Mutating a nanobody against an Actinomycetota phosphohydrolase

The target is a phosphohydrolase from Actinomycetota, possibly a single domain of it: MAQRGELERGLPDRILEQFGHLRDDYGGFPVDRLEHSLQTATRAERDGRDDEYVLCALVHDIGDPLTPYNHPDVAAAILKPFVSEANHWMVEKHGIFQGYYFWHHLGMDRNTRDMFAGHGFYDRTEEFCAEYDGPAFDPSYDSNPLDHYLPLIREVFGTSPWKPEPPGQAP

The starting nanobody, numbered sequentially along the chain: DVQLVESGGGVVQPGGSLRLSCVASGYDFSELVFGWYRQAPGKEREKVAHILPSGSAYYADSAKGRFTISRDESKNTVYLQMNSLRPEDTAAYYCRAYVAYGVPEYWGQGTLVTVSS

Computed backbone of the complex, before any changes:
């Protein structure tokens, strides 16, 4: 029990450590993946998206250093206990939705996202990719620094998502 | 390079209507994601609406029910129809285009909308 509590309390610091692996990884883009993550979160925050959405935007590429083959699945798995189904799905599928904006230049099917046409989370995922993720490569953009998001990271990942039901209204 | 030219701004009384236009050139219009943003004096730029190549449109809460974004492929033009205008809608309105993953977005020069009695 005490060992498990220490593992749970250490999660925010482990998440923050993963952002270090995004630093200086440009992948052929004008900004590194850390700046891309901060810019995605900042753009969402400035549009007035709620804190959970902003957290998802911040974390959406965190799996990329571990596995470039399916990094959305890694980020989605980390987020799943802490976020809504809509936001989890959004992060999980964002790679397929991003493909609309570049896969045709690679000889791939840009319309692969059409397999999800009519899905209840289609519109939010399309919006995330078009408005926040895809454009977040502007080296002149004044992104909020990582320190700005520390309270949000610590609040969400520092609190156990698994709570027993309260024992009623006992004093 | 994508070039965006806005027009249609002006002075209007509360409750009035305006239609903004954004003419796009320099890229295949059918591939572009367009948005309208605005910036009031002393405030940060904020999203008003966007429209995807599919024609799907999205609106900020402040615009829902009053504003309509649309695109006309035959004129390479995106519109923002603004109805029931309020003094808080006073701002410079900017057209924005997104073309491809990893490419910075393009912006027009802006058109001024003033809502005053």
């Amino acid at each position: 029990m005490a060992q498990r509590g220490e593992l749970e309390r250490g999660l925010p610091d482990r998440i923050l450590e993963q952002f270090g692996h995004l630093r200086d990884d440009y992948g052929g883009f004008p900004v590194d993946r850390l700046e891309h993550s901060l810019q995605t979160a900042t753009r969402a925050e400035r549009d007035g998206r709620d804190d959970e959405y902003v957290l998802c935007a911040l974390v959406h590429d965190i799996g990329d250093p571990l596995t470039p083959y399916n990094h959305p699945d890694v980020a989605a798995a980390i987020l799943k206990p802490f976020v809504s189904e809509a936001n989890h799905w959004m992060v999980e599928k964002h790679g397929i939705f991003q493909g609309y904006y570049f896969w045709h230049h690679l000889g791939m099917d840009r319309n692969t996202r059409d397999m999800f046409a009519g899905h209840g989370f289609y519109d939010r995922t399309e919006e995330f990719c078009a408005e926040y993720d895809g454009p977040a490569f502007d080296p002149s953009y004044d992104s909020n620094p990582l320190d700005h998001y520390l309270p949000l990271i610590r609040e969400v990942f520092g609190t156990s998502p698994w709570k027993p039901e309260p024992p009623g209204q006992a004093p | 390079d994508v070039q965006l030219v806005e027009s249609g701004g002006g002075v209007v009384q509360p409750g009035g209507s305006l239609r903004l236009s954004c003419v796009a050139s320099g890229y295949d219009f059918s591939e572009l994601v367009f948005g309208w943003y605005r910036q009031a004096p002393g405030k940060e730029r904020e999203k008003v609406a966007h429209i995807l190549p599919s024609g799907s449109a999205y609106y900020a809460d402040s615009a829902k029910g009053r504003f309509t974004i649309s695109r006309d492929e035959s004129k390479n033009t995106v519109y923002l129809q603004m109805n029931s205008l309020r003094p808080e809608d006073t701002a410079a309105y900017y057209c924005r285009a997104y073309v491809a993953y990893g490419v910075p977005e393009y912006w027009g020069q802006g058109t001024l909308v003033t809502v005053s009695s």

Nothing here has been measured at the bench; all structures and changes in binding are computed predictions.

Step 1 makes L52N/Y101N in the starting design, our first template. In the binder's CDR2, Leu52 rests against target Glu126. In CDR3, binder Tyr101 nestles among target Phe29, Gln98, Tyr101, Phe102, Gly134 and Phe137. Predicted affinity decreases sharply, and no reliable binding pose emerges. Asparagine is probably too small and polar for that aromatic pocket, though either mutation could be responsible.

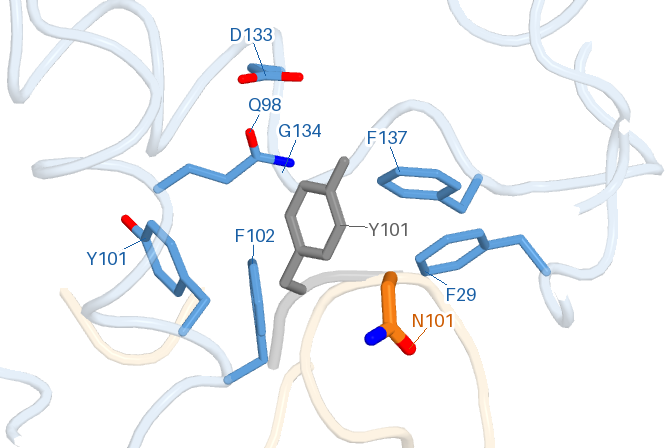
Y101N near target Phe29, Tyr101, Phe102 and Phe137, with the old side chain gray, the new one orange and target residues blue. These views use one predicted model apiece and draw its polar contacts as dashes; some don't hold up in repeat predictions, and the text doesn't count them.

Step 2 is Y27N/L52F. Binder Tyr27 has no lasting target contact, while Leu52 meets target Glu126. The modelled interaction gets much weaker, leaving the nanobody's placement uncertain. Phenylalanine may crowd the target helix, or Tyr27 may help shape CDR1.

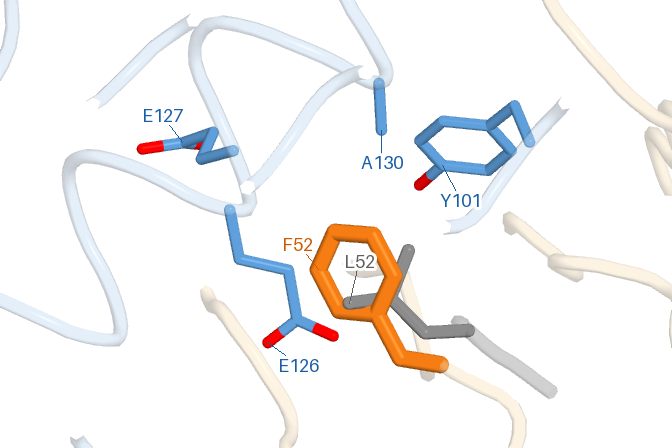
L52F beside target Glu126, Glu127 and Ala130.

Step 3, L52R/Y98R, replaces the same leucine along with binder Tyr98, which lies against target Tyr101, Ala130, Gly134 and Pro135. The result is a large decrease in predicted affinity, with no trustworthy pose. Although acidic residues are nearby, long charged side chains may substitute poorly for this close packing.

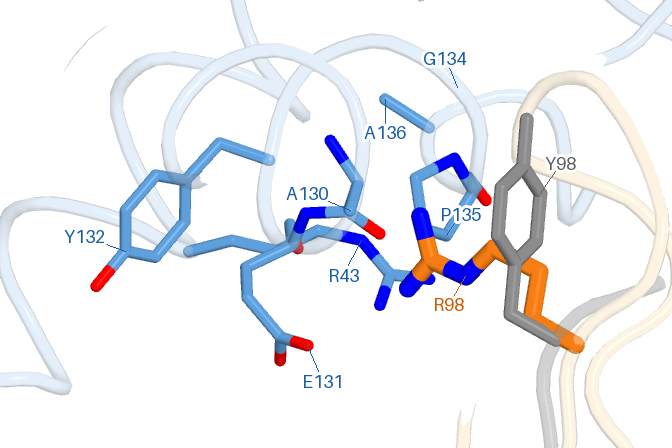
Y98R overlaid on the template's pose, near target Arg43, Glu131 and Pro135.

Step 4 tries V33F/H50K. Binder Val33 touches target Tyr101, and binder His50 sits against target Glu127 and Glu131, hydrogen bonding to the latter. Predicted affinity decreases steeply. Without a dependable pose, the reason is a guess: lysine may miss histidine's hydrogen bond geometry, or phenylalanine may be too bulky.

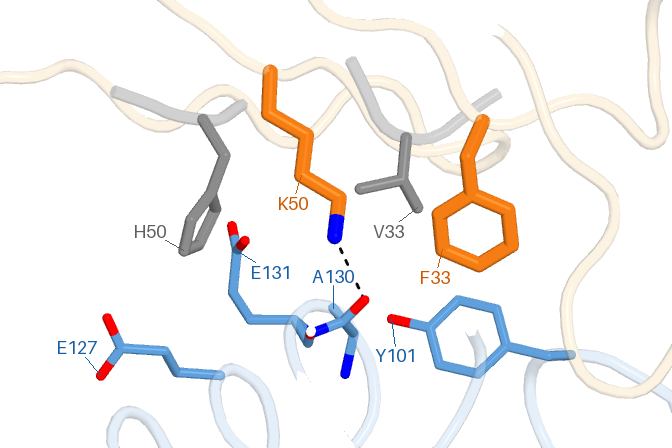
V33F/H50K with target Tyr101, Glu127 and Glu131.

Step 5 is V33L/G102P/P104V. Besides the Val33 contact, this involves binder Gly102, whose backbone bonds to that of target Gly134, and binder Pro104, which touches target Asp138. Predicted affinity is about the same, so the template stays. The pose shifts, Leu33 reaches target Ala130 as well as Tyr101, and positions 102 and 104 disengage. New contacts elsewhere, such as binder Tyr58 against target Arg49, may compensate.

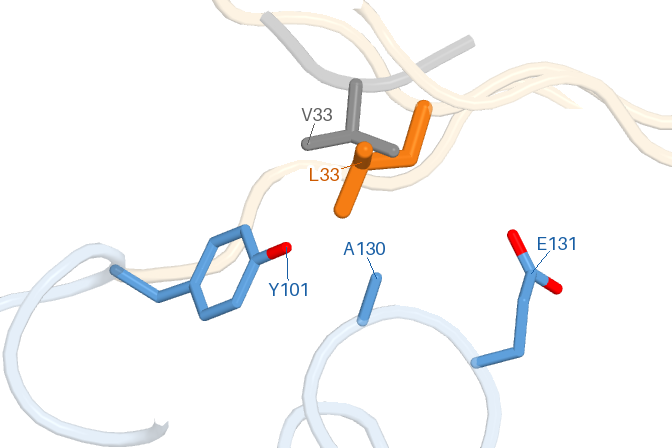
V33L near target Tyr101, Ala130 and Glu131.

Step 6 combines Y58Q/P104V. Binder Tyr58 leans on target Asp123 and hydrogen bonds to it and Glu126, while binder Pro104 meets target Asp138. The modelled interaction gets far weaker, and the pose is unresolved. Since P104V is tolerated in step 5, albeit in different company, losing the ring at position 58 is the likelier cause.

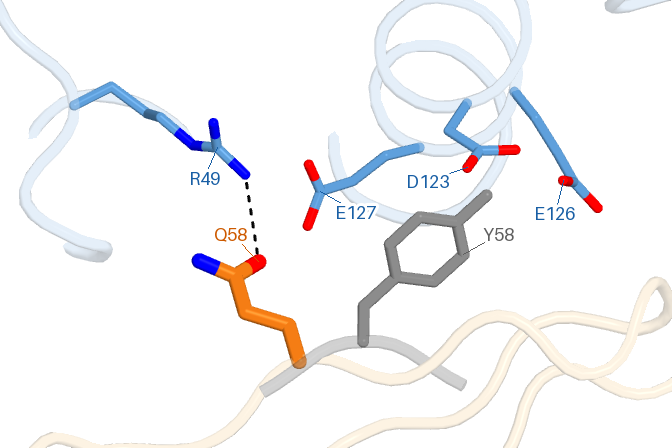
Y58Q among target Arg49, Asp123, Glu126 and Glu127.

Step 7, P53R/Y101E, changes binder Pro53, which contacts target Tyr100, and the pocket-filling binder Tyr101. Predicted affinity decreases greatly, with no credible pose. Burying a carboxylate among aromatic rings should be costly, and removing proline may also loosen CDR2.

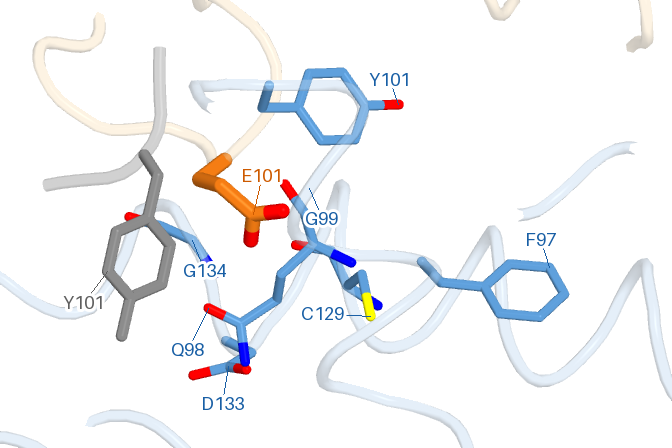
Y101E overlaid on the template's pose, near target Gln98, Tyr101 and Asp133.

Step 8 makes Y27H/S56T. Binder Tyr27 has no stable partner on the target, and Ser56 only grazes target Glu126. The modelled interaction gets weaker. Neither new residue holds a contact, but binder Tyr101 loses its hydrogen bonds to target Gln98 and Tyr101, and binder Glu105 ends up near the similarly charged target Asp138. The contacts do not explain how these distant effects arise.

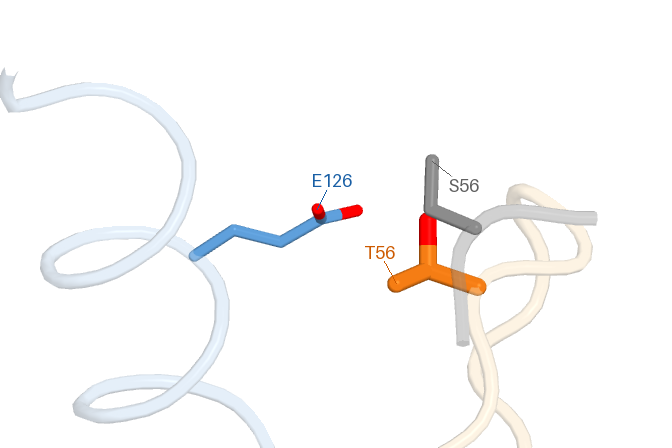
S56T beside target Glu126.

Step 9 is V103W/P104I in CDR3, where Val103 brushes target Gly134 and Pro135, and Pro104 rests on target Asp138. A large decrease in predicted affinity follows, and the complex cannot be placed reliably. Tryptophan may not fit here, or the pair may distort the loop carrying binder Tyr101.

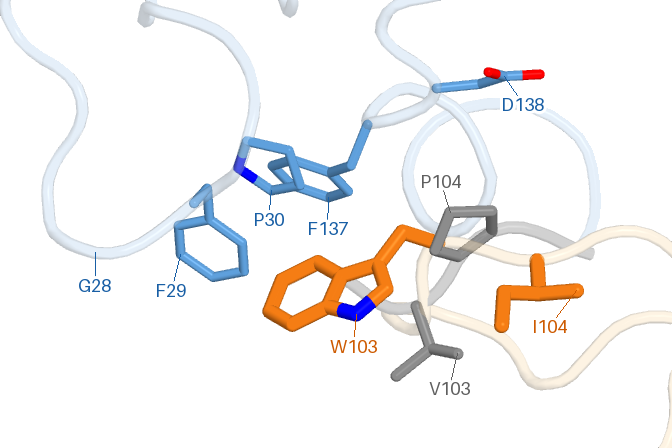
V103W/P104I near target Phe29, Phe137 and Asp138.

Step 10 tries S56D/Y98I, changing the binder serine at the edge of target Glu126 and the binder tyrosine against target Ala130 and Pro135. Predicted affinity hardly moves, and the template is kept. Asp56 faces the like charges of target Asp123 and Glu126, while Ile98 contacts target Glu131 and Pro135. New packing may offset the repulsion, and position 98 evidently can do without a ring.

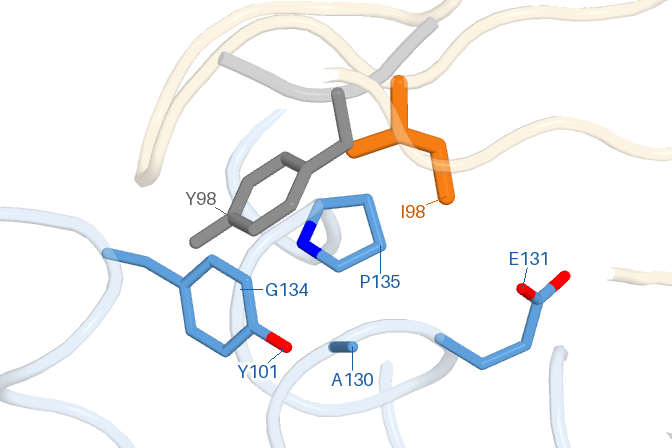
Y98I with target Ala130, Glu131 and Pro135.

Step 11 is V99W/A100I/E105Y. Binder Val99 and Ala100 lightly touch target Tyr101, and binder Glu105 forms a salt bridge with target Arg43. The modelled interaction becomes much weaker, with no settled pose. Extra bulk in CDR3 and the loss of the charge pair are both plausible causes.

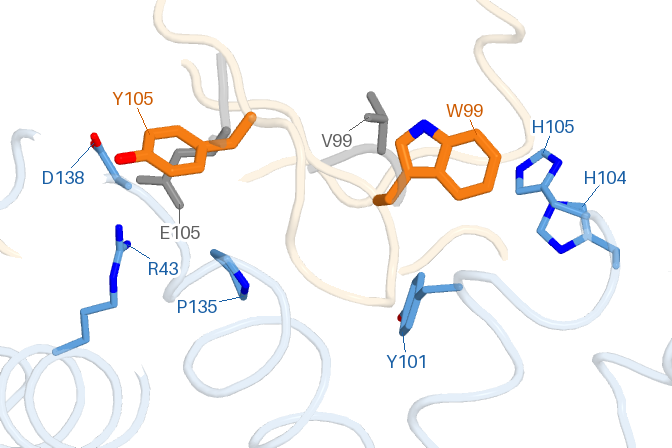
V99W/E105Y overlaid on the template's pose, near target Arg43, Tyr101 and Asp138.

Step 12 makes Y58F/A100P/V103S. Binder Tyr58 hydrogen bonds to target Asp123 and Glu126, while binder Ala100 and Val103 skim the surface around target Gly134. Predicted affinity increases, and this becomes the template. Phe58 now lies against target Glu127, Pro100 meets target Tyr101, and Ser103 has no steady partner. Binder Leu52 also reaches target Ala130. The hydroxyl at position 58 appears dispensable, and proline may stiffen CDR3, but their effects cannot be separated.

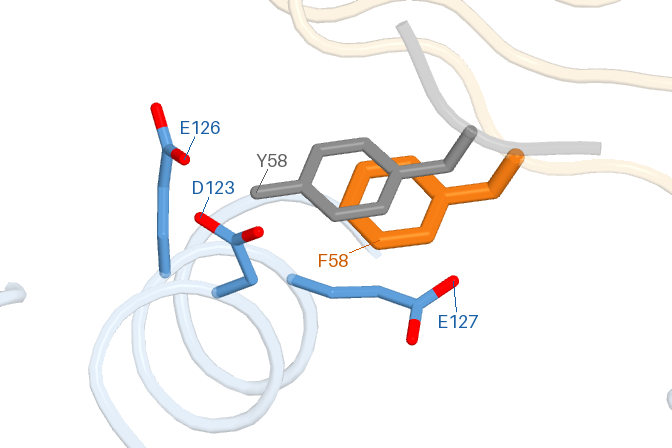
Y58F beside target Asp123, Glu126 and Glu127.

Step 13 is Y98H/S103V. In this template, binder Tyr98 hydrogen bonds to target Glu131 and the Ala130 backbone and touches Pro135; binder Ser103 is unengaged. The modelled interaction gets stronger, so both mutations carry forward. His98 keeps the Ala130 bond and Pro135 contact, and the restored valine has no lasting contact. Binder Phe58 and Pro100 add contacts with target Arg49 and Gly134 respectively, so perhaps the smaller ring lets the interface settle.

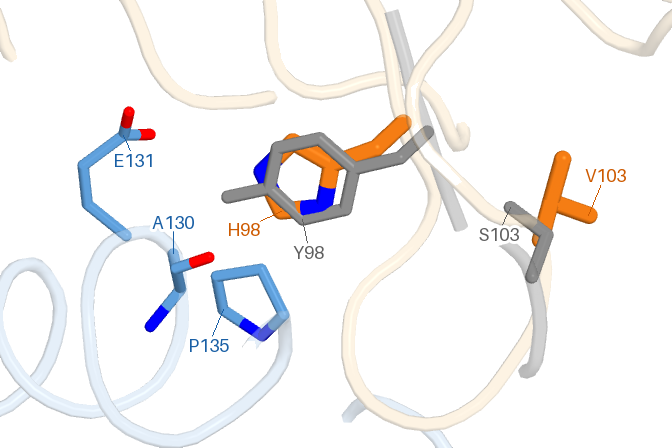
Y98H/S103V with target Ala130, Glu131 and Pro135.

Step 14 tries S56K/P104G. Binder Ser56 only just reaches target Asp123 and Glu126, and binder Pro104 no longer holds a contact. Predicted affinity increases, making this the new template. Lys56 forms salt bridges with both acids, Gly104 grazes target Asp138, and binder His98 gains contact with target Glu131. Charge pairing is an appealing explanation, though glycine's flexibility may contribute.

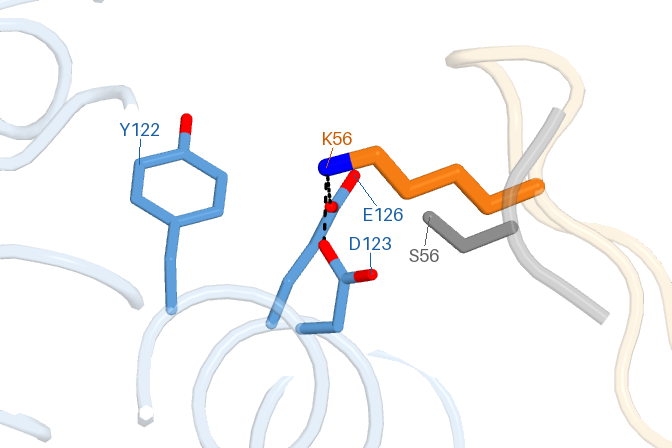
S56K near target Tyr122, Asp123 and Glu126.

Step 15 is E31R/Y101D. Binder Glu31 pairs with target Arg110. Binder Tyr101 fills its pocket, now hydrogen bonding to target Asp133 and the backbones of Cys129 and Gly134. The modelled interaction gets weaker, and the template stands. Arg31 finds no partner, and Asp101 retains only the contact with target Tyr101. The broken salt bridge and the largely vacated pocket probably both matter.

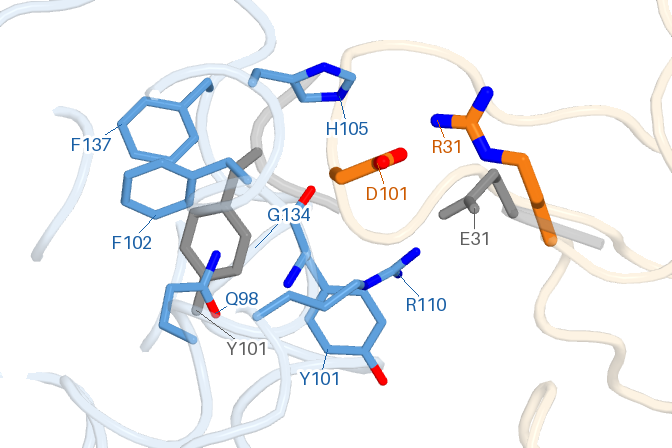
E31R/Y101D with target Tyr101, Phe102, Arg110 and Phe137.

Step 16 makes L32Y/K56S/F58H. In the binder, Leu32 has no steady contact, Lys56 bridges target Asp123 and Glu126, and Phe58 covers target Glu127. Predicted affinity is essentially unchanged, so these mutations are not kept. Tyr32 stays unengaged, Ser56 gives up the salt bridges, His58 still covers target Glu127, and binder Val33 gains target Ala130. Either the other mutations compensate, or Lys56 matters less than its contacts suggest.

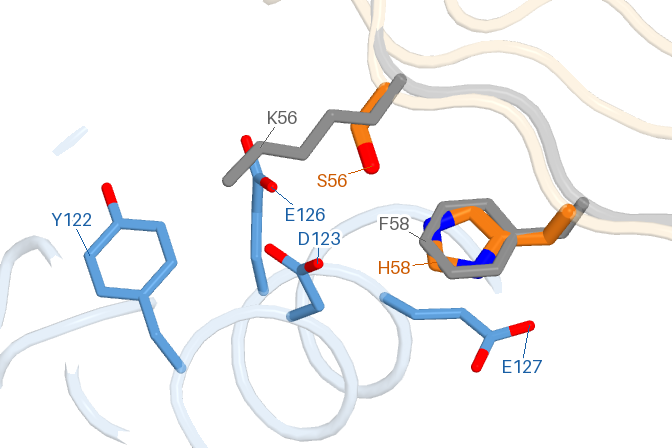
K56S/F58H beside target Asp123, Glu126 and Glu127.

The best design is the one from step 14, with a confidently modelled interface and much higher predicted affinity than the start. It carries S56K/Y58F/Y98H/A100P/P104G: DVQLVESGGGVVQPGGSLRLSCVASGYDFSELVFGWYRQAPGKEREKVAHILPSGKAFYADSAKGRFTISRDESKNTVYLQMNSLRPEDTAAYYCRAHVPYGVGEYWGQGTLVTVSS

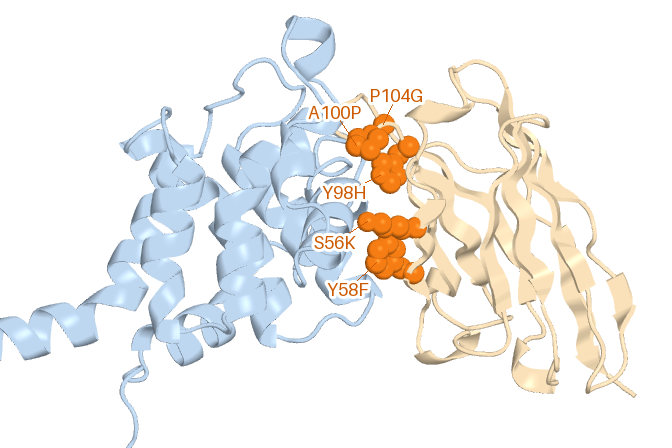
The final complex, with the target pale blue, the binder pale orange and side chains that differ from the start as orange spheres.

For this target, the predictions favor a tyrosine at binder position 101, filling the pocket lined by target Tyr101, Phe102 and Phe137. Every variant with a small polar or acidic residue there fares worse, although each carries another mutation too. Around it they favor a compact CDR3, with proline at 100 and a medium-sized residue such as histidine at 98.

Along the acidic helix from target Asp123 to Glu131, the favored binder offers leucine at 52, a ring at 58, and polar or basic partners in Tyr37, Lys47, His50 and Arg96. Lysine suits position 56 but does not look essential. Elsewhere, binder Glu31 and Glu105 complement target Arg110 and Arg43.

The predictions argue against combinations that put tryptophan at binder position 99 or 103, replace Leu52, or remove the ring at 58. They also caution against adding positive charge just because the helix is acidic: the variants with lysine at 50 or arginine at 52 and 98 lose a great deal of predicted affinity, which suggests that a charge has to fit its site as well.